# A minibinder on the helical face of an S23 ribosomal protein

The surface this binder covers is a helical face of the S23 ribosomal protein from Alteromonadales, where a strip of nonpolar side chains runs between lysines and acidic residues. The binder has 84 residues and three helices. All structures and binding outcomes described here are computed predictions; none has been measured.

Target sequence: MHFKELEVWQKSYQLCVDIYKEFSHNRDYGFKDQITRSALSVPSNIAEGFERSSLKEKIRFVSIAKGSAGELTTQLMIAKDINYLAPKLADVYLVENELITKMLGALIQKLSLSLKNNTNL

Starting binder sequence: SLPEDLAVMMRTLQALGRYARDDKAKSAEALDARIAILRRFYRALNDILAFAQSQGISSVDGVYDPASSDVRRWFRELEAQRAQ

Folding the sequences together gives this model.
């Protein structure tokens, strides 16, 4: 399956774009660099995993993506509390990122079941 | 559990949608910003429902039809305000 067809890739891609745009004029370059890096890492690692042929490698890269989504949750919460994001917008981003995190968890579980079935069959 | 986590996300979006609807706009620009945020809430809500269905979860905290109907009504009300 091409990674562009994955809904979780599409959603993480769009969230990444939106975060880049939202922080484009932010002058806290250290924070900006960290949050955009985390946001970019999610769709990048999904794509990397799905360019691999091995189920073990797919699981590894999707797990890295999920970890980056966890970092992004923390950064969005901080951005809200220091007024870098409007509270309602930050809350929407947080829910969107939580959904991405759950979708990545479900994807890992699906790939893990496929790996188990291939080794047991 | 995944059903409980999705239910929390749904309730959060519904609360945020109510805030966006109830926050009175004072200018055309403020109303447009509220509509953009509410569209994003509506999309996120539908995405959660679609994901729940893909996971075999038929009900997220009993939010079967109310989220889509209430959110659609709120959206129509805000669009009507903008037309004025």
């Amino acid at each position: 399956m091409h990674f562009k067809e994955l809904e979780v890739w599409q959603k993480s891609y769009q969230l990444c774009v939106d975060i880049y745009k939202e922080f484009s004029h932010n002058r806290d370059y250290g924070f900006k660099d960290q949050i955009t890096r985390s946001a970019l890492s999610v769709p990048s690692n999904i794509a990397e995993g799905f360019e691999r042929s091995s189920l073990k490698e797919k699981i590894r890269f999707v797990s890295i993506a999920k970890g980056s989504a966890g970092e992004l949750t923390t950064q969005l919460m901080i951005a809200k509390d220091i007024n870098y994001l409007a509270p309602k917008l930050a809350d929407v981003y947080l829910v969107e990122n939580e959904l991405i995190t759950k979708m990545l968890g479900a994807l890992i579980q699906k790939l893990s079941l496929s790996l188990k079935n291939n080794t047991n069959l | 559990s995944l059903p409980e986590d999705l239910a929390v996300m749904m309730r959060t979006l519904q609360a945020l949608g109510r805030y966006a609807r109830d926050d009175k706009a004072k200018s055309a620009e403020a109303l447009d910003a509220r509509i953009a945020i509410l569209r994003r809430f509506y999309r996120a809500l539908n995405d959660i429902l679609a994901f729940a269905q893909s996971q075999g979860i038929s009900s997220v905290d009993g939010v079967y039809d109310p989220a889509s109907s209430d959110v659609r009504r709120w959206f129509r009300e805000l669009e009507a305000q903008r037309a004025q």

The target's strip runs from V92 through V95 and L99 to M103 and A106. Binder helix 1 follows one edge, past target K102, E98, D91 and K88. Helix 2 lays F41, I48 and F51 along the strip and forms salt bridges with target K11, D18 and E96. Each design is made from the current lead and compared with it, beginning with the starting binder.

## The charged borders

The first design combines V8→R in helix 1 with R34→N in helix 2, and predicted binding is stronger. Neither original residue has a lasting contact with the target. Now R8 forms a salt bridge with target E98, and N34 hydrogen-bonds to target K88. Both are sensible partners for these charged residues, but they arrive together and the credit cannot be divided. This design becomes the current lead.

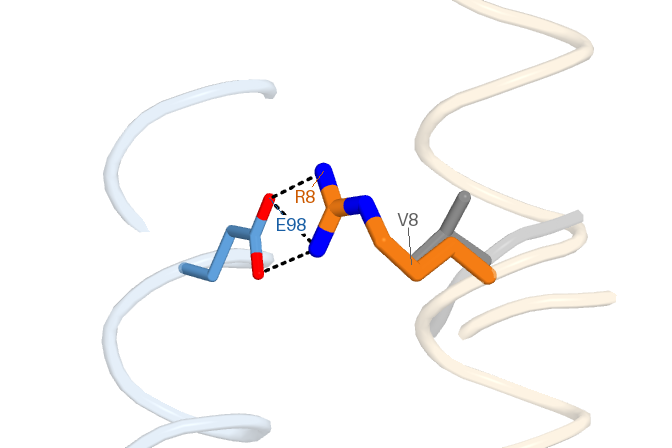
V8→R beside target E98, with the old side chain in gray, the new one in orange and target residues in blue. Dashes in these pictures mark polar contacts in a single prediction; the text follows the consensus of the predictions, so the two can differ.

With D47→E in helix 2, predicted binding is essentially unchanged. Aspartate and glutamate both lie against target K11 and pair with its charge, so the flexible lysine appears to accommodate either length. Elsewhere, target V92 gains binder L16 as a neighbor and loses F41. The current lead keeps D47.

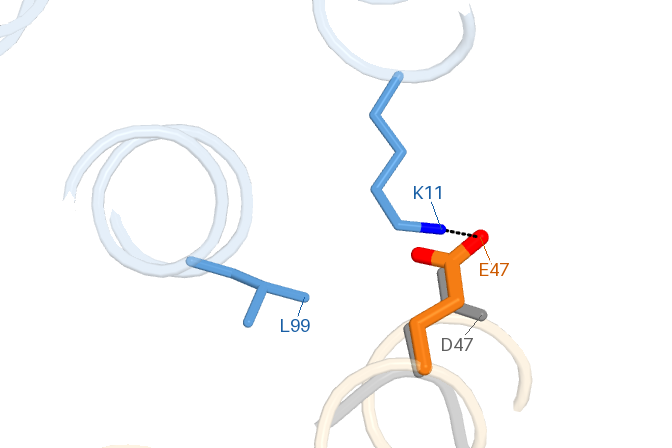
D47→E with target K11 and L99.

D22→R reverses a charge in helix 1 and leaves predicted affinity about where it was. Neither side chain settles against the target, which probably explains the indifference. The replacement is not kept.

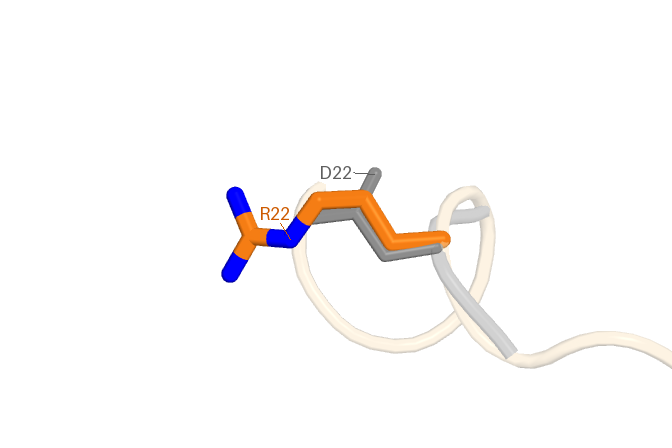
D22→R, with no target residue near enough to draw.

F41→D, in helix 2, is predicted to weaken binding greatly. The phenylalanine rests on target V92, whereas the aspartate design cannot be placed on the target with confidence. There are no new contacts to inspect, but a likely cost is stripping water from a carboxylate beside a valine that offers nothing in return. F41 stays.

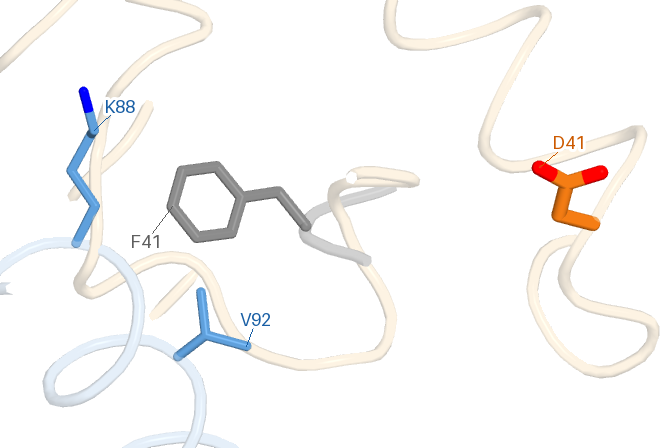
F41→D laid onto the earlier design's pose, with target K88 and V92.

The next design pairs D5→R in helix 1 with I37→L in helix 2, and predicted affinity is far lower. In the current lead, D5 makes a salt bridge with target K102, despite sitting near the like charge of E98, and I37 touches target L89. No reliable binding arrangement emerges for the variant. Arginine facing lysine is the obvious suspect, although the altered branching at position 37 could also matter. Both replacements are dropped.

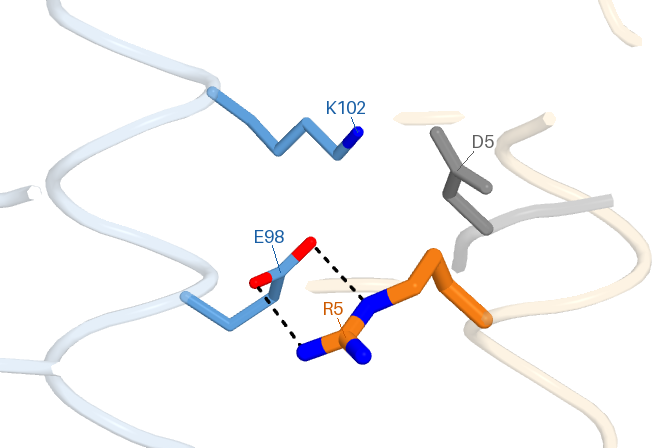
D5→R with target E98 and K102.

## Around target K88 and V92

Together, L16→V and Y19→D in helix 1 improve predicted binding. L16 lies against target D91, while the shorter valine meets K88, D91 and V92. D19 stays against target K88, as the tyrosine did, and brings a complementary charge. Binder A20 also comes into contact with K88, while F41 loses touch with V92. Smaller side chains may let this end of helix 1 settle closer, though neither replacement is tested alone. Both pass into the current lead.

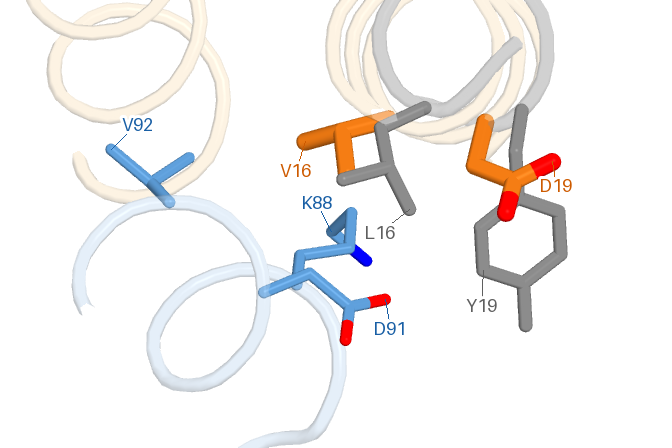
L16→V and Y19→D with target K88, D91 and V92.

R40→W and Q55→W put two tryptophans on helix 2, and the design is far inferior by the score. R40 forms salt bridges with target D18 and E96 while resting on V92 and Y93. W40 still touches both acids and V92 but has no charge to offer. W55 leans on target A106, which the glutamine only grazes. Binder N34 picks up a hydrogen bond to target K88, but A20 comes away from K88 and I37 from L89. Losing the arginine's ion pairs is the most plausible cost, with added bulk another candidate. Neither tryptophan is retained.

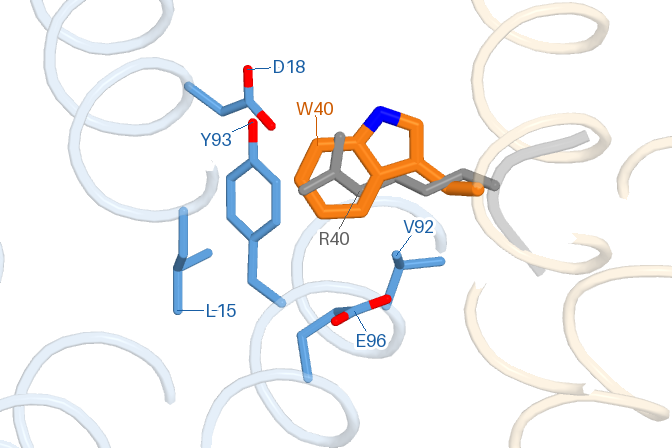
R40→W among target L15, D18, V92, Y93 and E96.

With F41→I alone, predicted affinity is much higher. In the current lead the phenylalanine no longer holds a steady contact, and isoleucine restores packing against target V92, although binder D19 slips off target K88. Set beside the aspartate design, this suggests that the site needs a nonpolar group, and that a compact, branched one fits this lead better than a ring. I41 is carried forward.

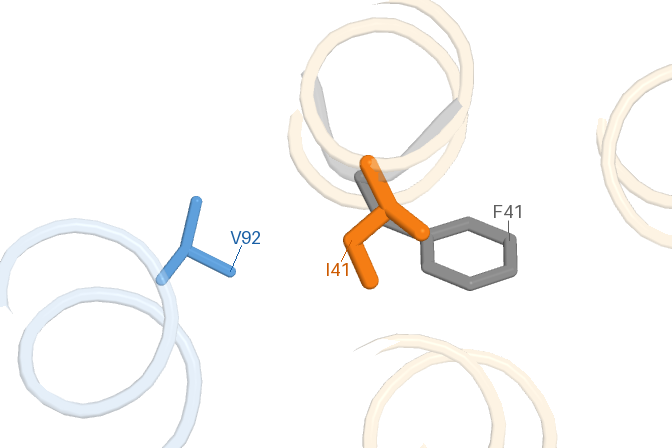
F41→I beside target V92.

## Helix 3 and the contacts along the strip

R72→A and F75→T, both in helix 3, make no appreciable difference to predicted binding. Neither position engages the target before or after, so the interface has little obvious reason to respond. The current lead stands.

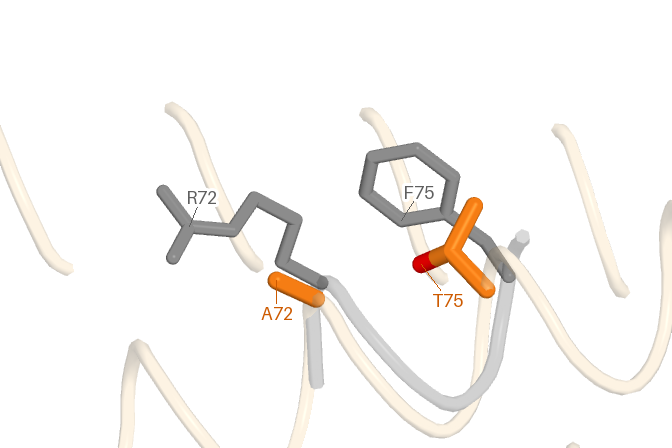
R72→A and F75→T, with no target residue within drawing range.

In helix 1, L13→I with V16→N gives much weaker predicted binding. L13 covers target V92 and V95, and V16 sits against K88 and D91; with both replaced, the prediction finds no trustworthy pose. Asparagine puts a polar amide at a packing position, and isoleucine moves the branch toward the backbone, perhaps spoiling the fit over the two valines. Either could be responsible, and neither is kept.

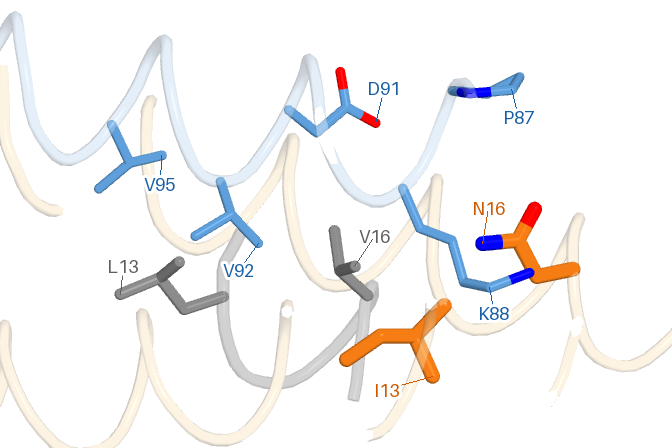
L13→I and V16→N laid onto the earlier design's pose, with target P87, K88, D91, V92 and V95.

For V16→E combined with D47→Y, predicted binding is reduced. E16 still touches target K88 and D91, but brings its negative charge close to that of D91. Y47 remains against target K11 without the salt bridge. Meanwhile, target K88 swaps its ionic partner from binder D23 to D19. One replacement thus appears to add a repulsion and the other to remove an attraction. The design is set aside.

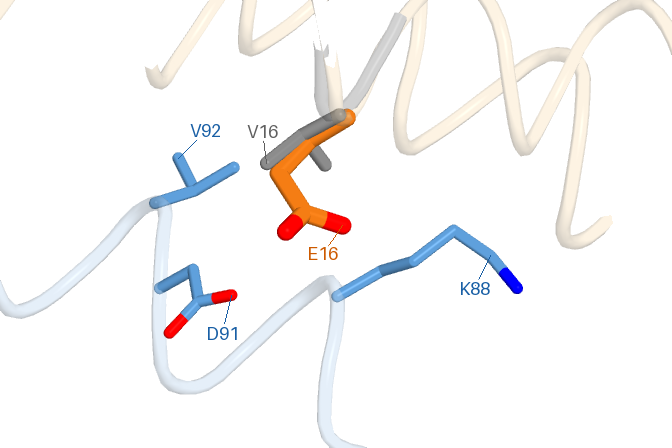
V16→E with target K88, D91 and V92.

A design carrying R8→L and I48→S has sharply lower predicted affinity. L8 gives up the salt bridge to target E98 and finds no other partner, while S48 hardly reaches target L99, which the isoleucine covers. Helix 1 loosens too: L13 leaves target V92 and V95, and V16 leaves D91. A small hydroxyl side chain is probably a poor match for the middle of the nonpolar strip, but its effect is not separated from that at position 8. R8 and I48 remain.

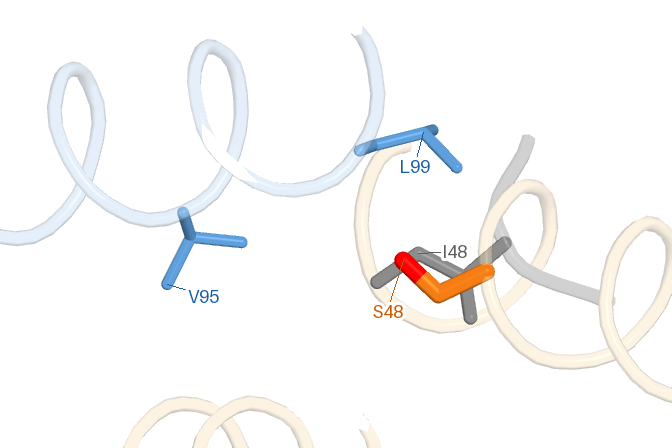
I48→S with target V95 and L99.

D47→E returns alongside F51→L, and predicted binding is greatly reduced. F51 spans target L99, K102, M103 and A106, whereas leucine reaches only K102 and M103. E47 keeps the bridge to target K11 and touches L99, but approaches the like charge of E7. Contacts rearrange more widely, with binder I41 and A44 meeting target V95 and binder R8 parting from E98. Since D47→E alone is neutral in an earlier lead, suspicion falls mainly on the missing ring, though the new repulsion may contribute. The current lead takes neither replacement.

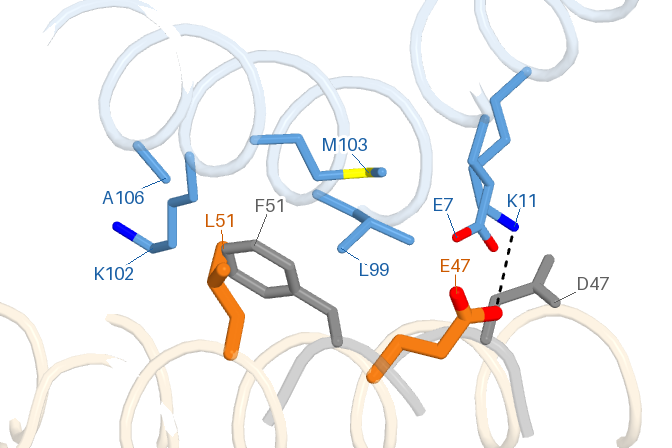
F51→L and D47→E with target E7, K11, L99, K102, M103 and A106.

Back in helix 3, P66→E with F75→T is superior by the score. Neither position contacts the target in either form, and the only change at the interface is that binder R40 no longer packs against target E96, though their salt bridge persists. The contacts do not explain the gain. An effect on the binder's own fold or overall charge is conceivable, and F75→T has so far appeared only in a neutral pair. Both replacements join the current lead.

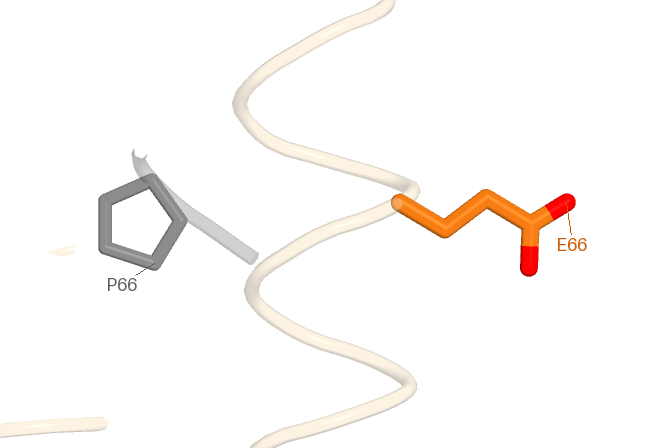
P66→E, with the old binder laid onto the new pose and no target residue close enough to show.

V63→T and R72→A, in the same helix, leave predicted affinity about level. Old and new side chains alike have no persistent contact with the target, and the replacements are not carried forward.

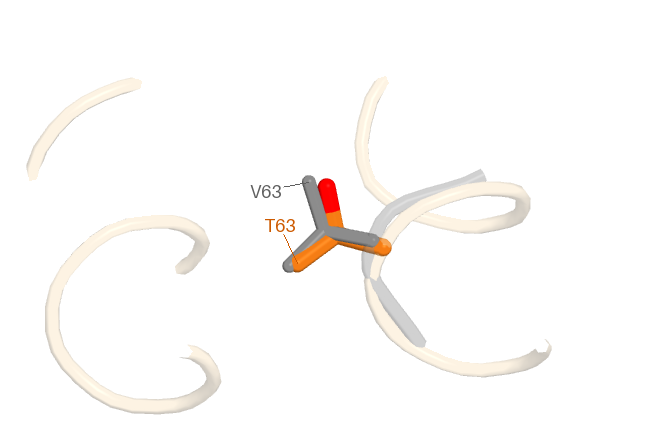
V63→T, with no target residue nearby to draw.

## The patch from target L99 to A106

V16→D in helix 1 and F51→V in helix 2 are together predicted to weaken binding. D16 loses the contact with target K88 and sits against D91, acid beside acid, much as glutamate does at this position. V51 holds on to target L99 and M103 but falls short of K102 and A106. Repulsion at one end and thinner coverage at the other could each account for the result. The current lead is unchanged.

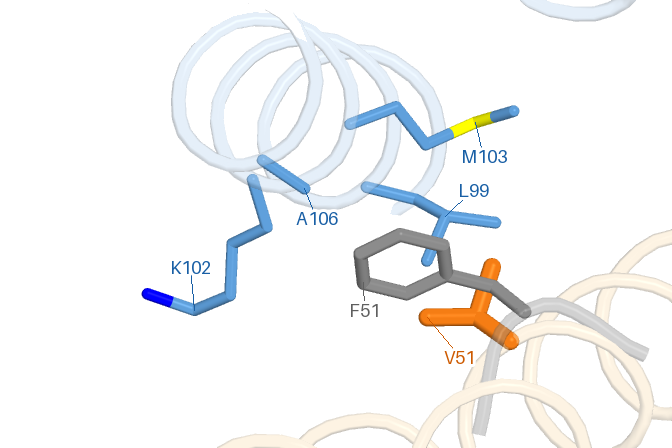
F51→V with target L99, K102, M103 and A106.

With R8→Y and I48→L, the design is about equal by the score. Y8 has no stable partner, so the salt bridge to target E98 disappears, while binder D5 is no longer close to that acid. L48 covers target L99 as isoleucine does. The R8 bridge therefore looks dispensable here, which points toward serine as the larger problem in the earlier design with R8→L and I48→S. The current lead retains R8 and I48.

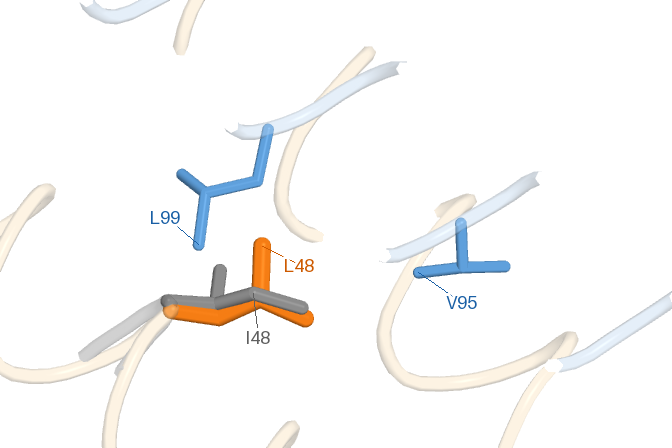
I48→L with target V95 and L99.

F51→R on its own makes predicted binding far weaker. Of the target residues under the ring, arginine keeps only K102, and the binder shifts its pose. Binder R8 moves from target E98 to D91, coming near the like charge of K80, and D5 stops packing against K102. This design isolates position 51, and the likely reading is that a positive charge suits neither the nonpolar patch nor the lysine bordering it. F51 stays.

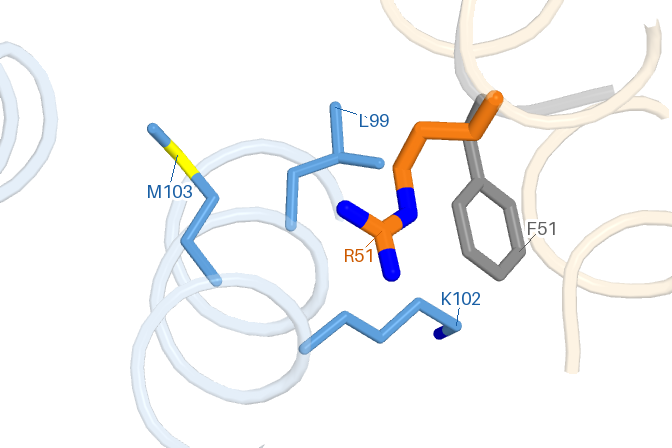
F51→R, with the old binder laid onto the new pose, beside target L99, K102 and M103.

Pairing M9→Y in helix 1 with F51→H leaves predicted binding roughly unchanged. M9 lies on target V95, E98 and L99. The tyrosine exchanges L99 for K102 and hydrogen-bonds to E98, which loses both its bridge to binder R8 and its proximity to D5. H51 covers target L99 and M103 but not K102 or A106. Histidine's flat ring may stand in partly for phenylalanine, or the tyrosine may offset a loss; the pair cannot tell us which. Neither replacement is adopted.

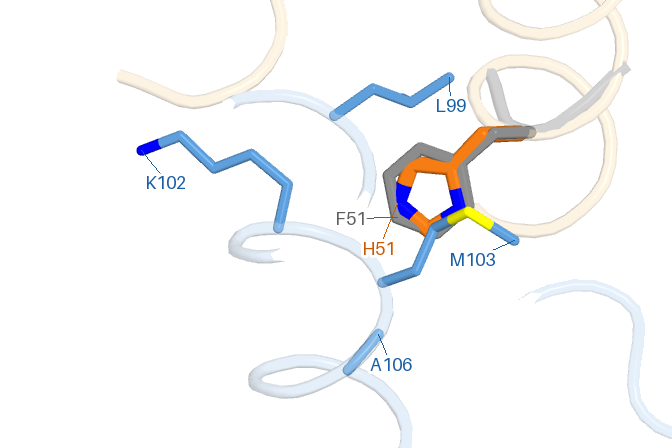
F51→H with target L99, K102, M103 and A106.

## The interface as a whole

The best design overall carries V8→R, L16→V, Y19→D, R34→N, F41→I, P66→E and F75→T. Its predicted affinity is much higher than that of the starting binder, and its interface is modelled with confidence.

Final binder sequence: SLPEDLARMMRTLQAVGRDARDDKAKSAEALDANIAILRRIYRALNDILAFAQSQGISSVDGVYDEASSDVRRWTRELEAQRAQ

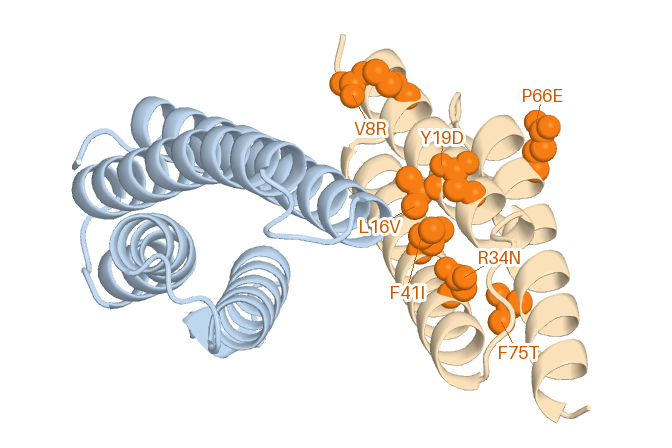
The final complex, with the target in pale blue, the binder in pale orange and side chains that differ from the start as orange spheres.

The predictions favor a binder that covers the target's strip with nonpolar side chains of the right shape. On helix 2, that means isoleucine at position 41 against target V92, isoleucine or leucine at 48 against L99, and phenylalanine at 51 across L99, K102, M103 and A106, with histidine tolerated in the company of Y9. The evidence is firmest for positions 41 and 51, where single replacements have large effects. On helix 1, the favored arrangement has M9 and L13 over target V95 and a small nonpolar residue at 16 beside K88 and D91.

Along the borders, the predictions favor complementary charges, though the support comes mostly from paired replacements: an acid at binder position 5 for target K102, another at 47 for K11, acids at 19 and 23 near K88, and arginine at 40 between D18 and E96. They argue against aspartate at binder position 41, serine at 48, arginine or a smaller aliphatic residue at 51, and acids or asparagine at 16, and against giving up the salt bridges at 5, 40 and 47.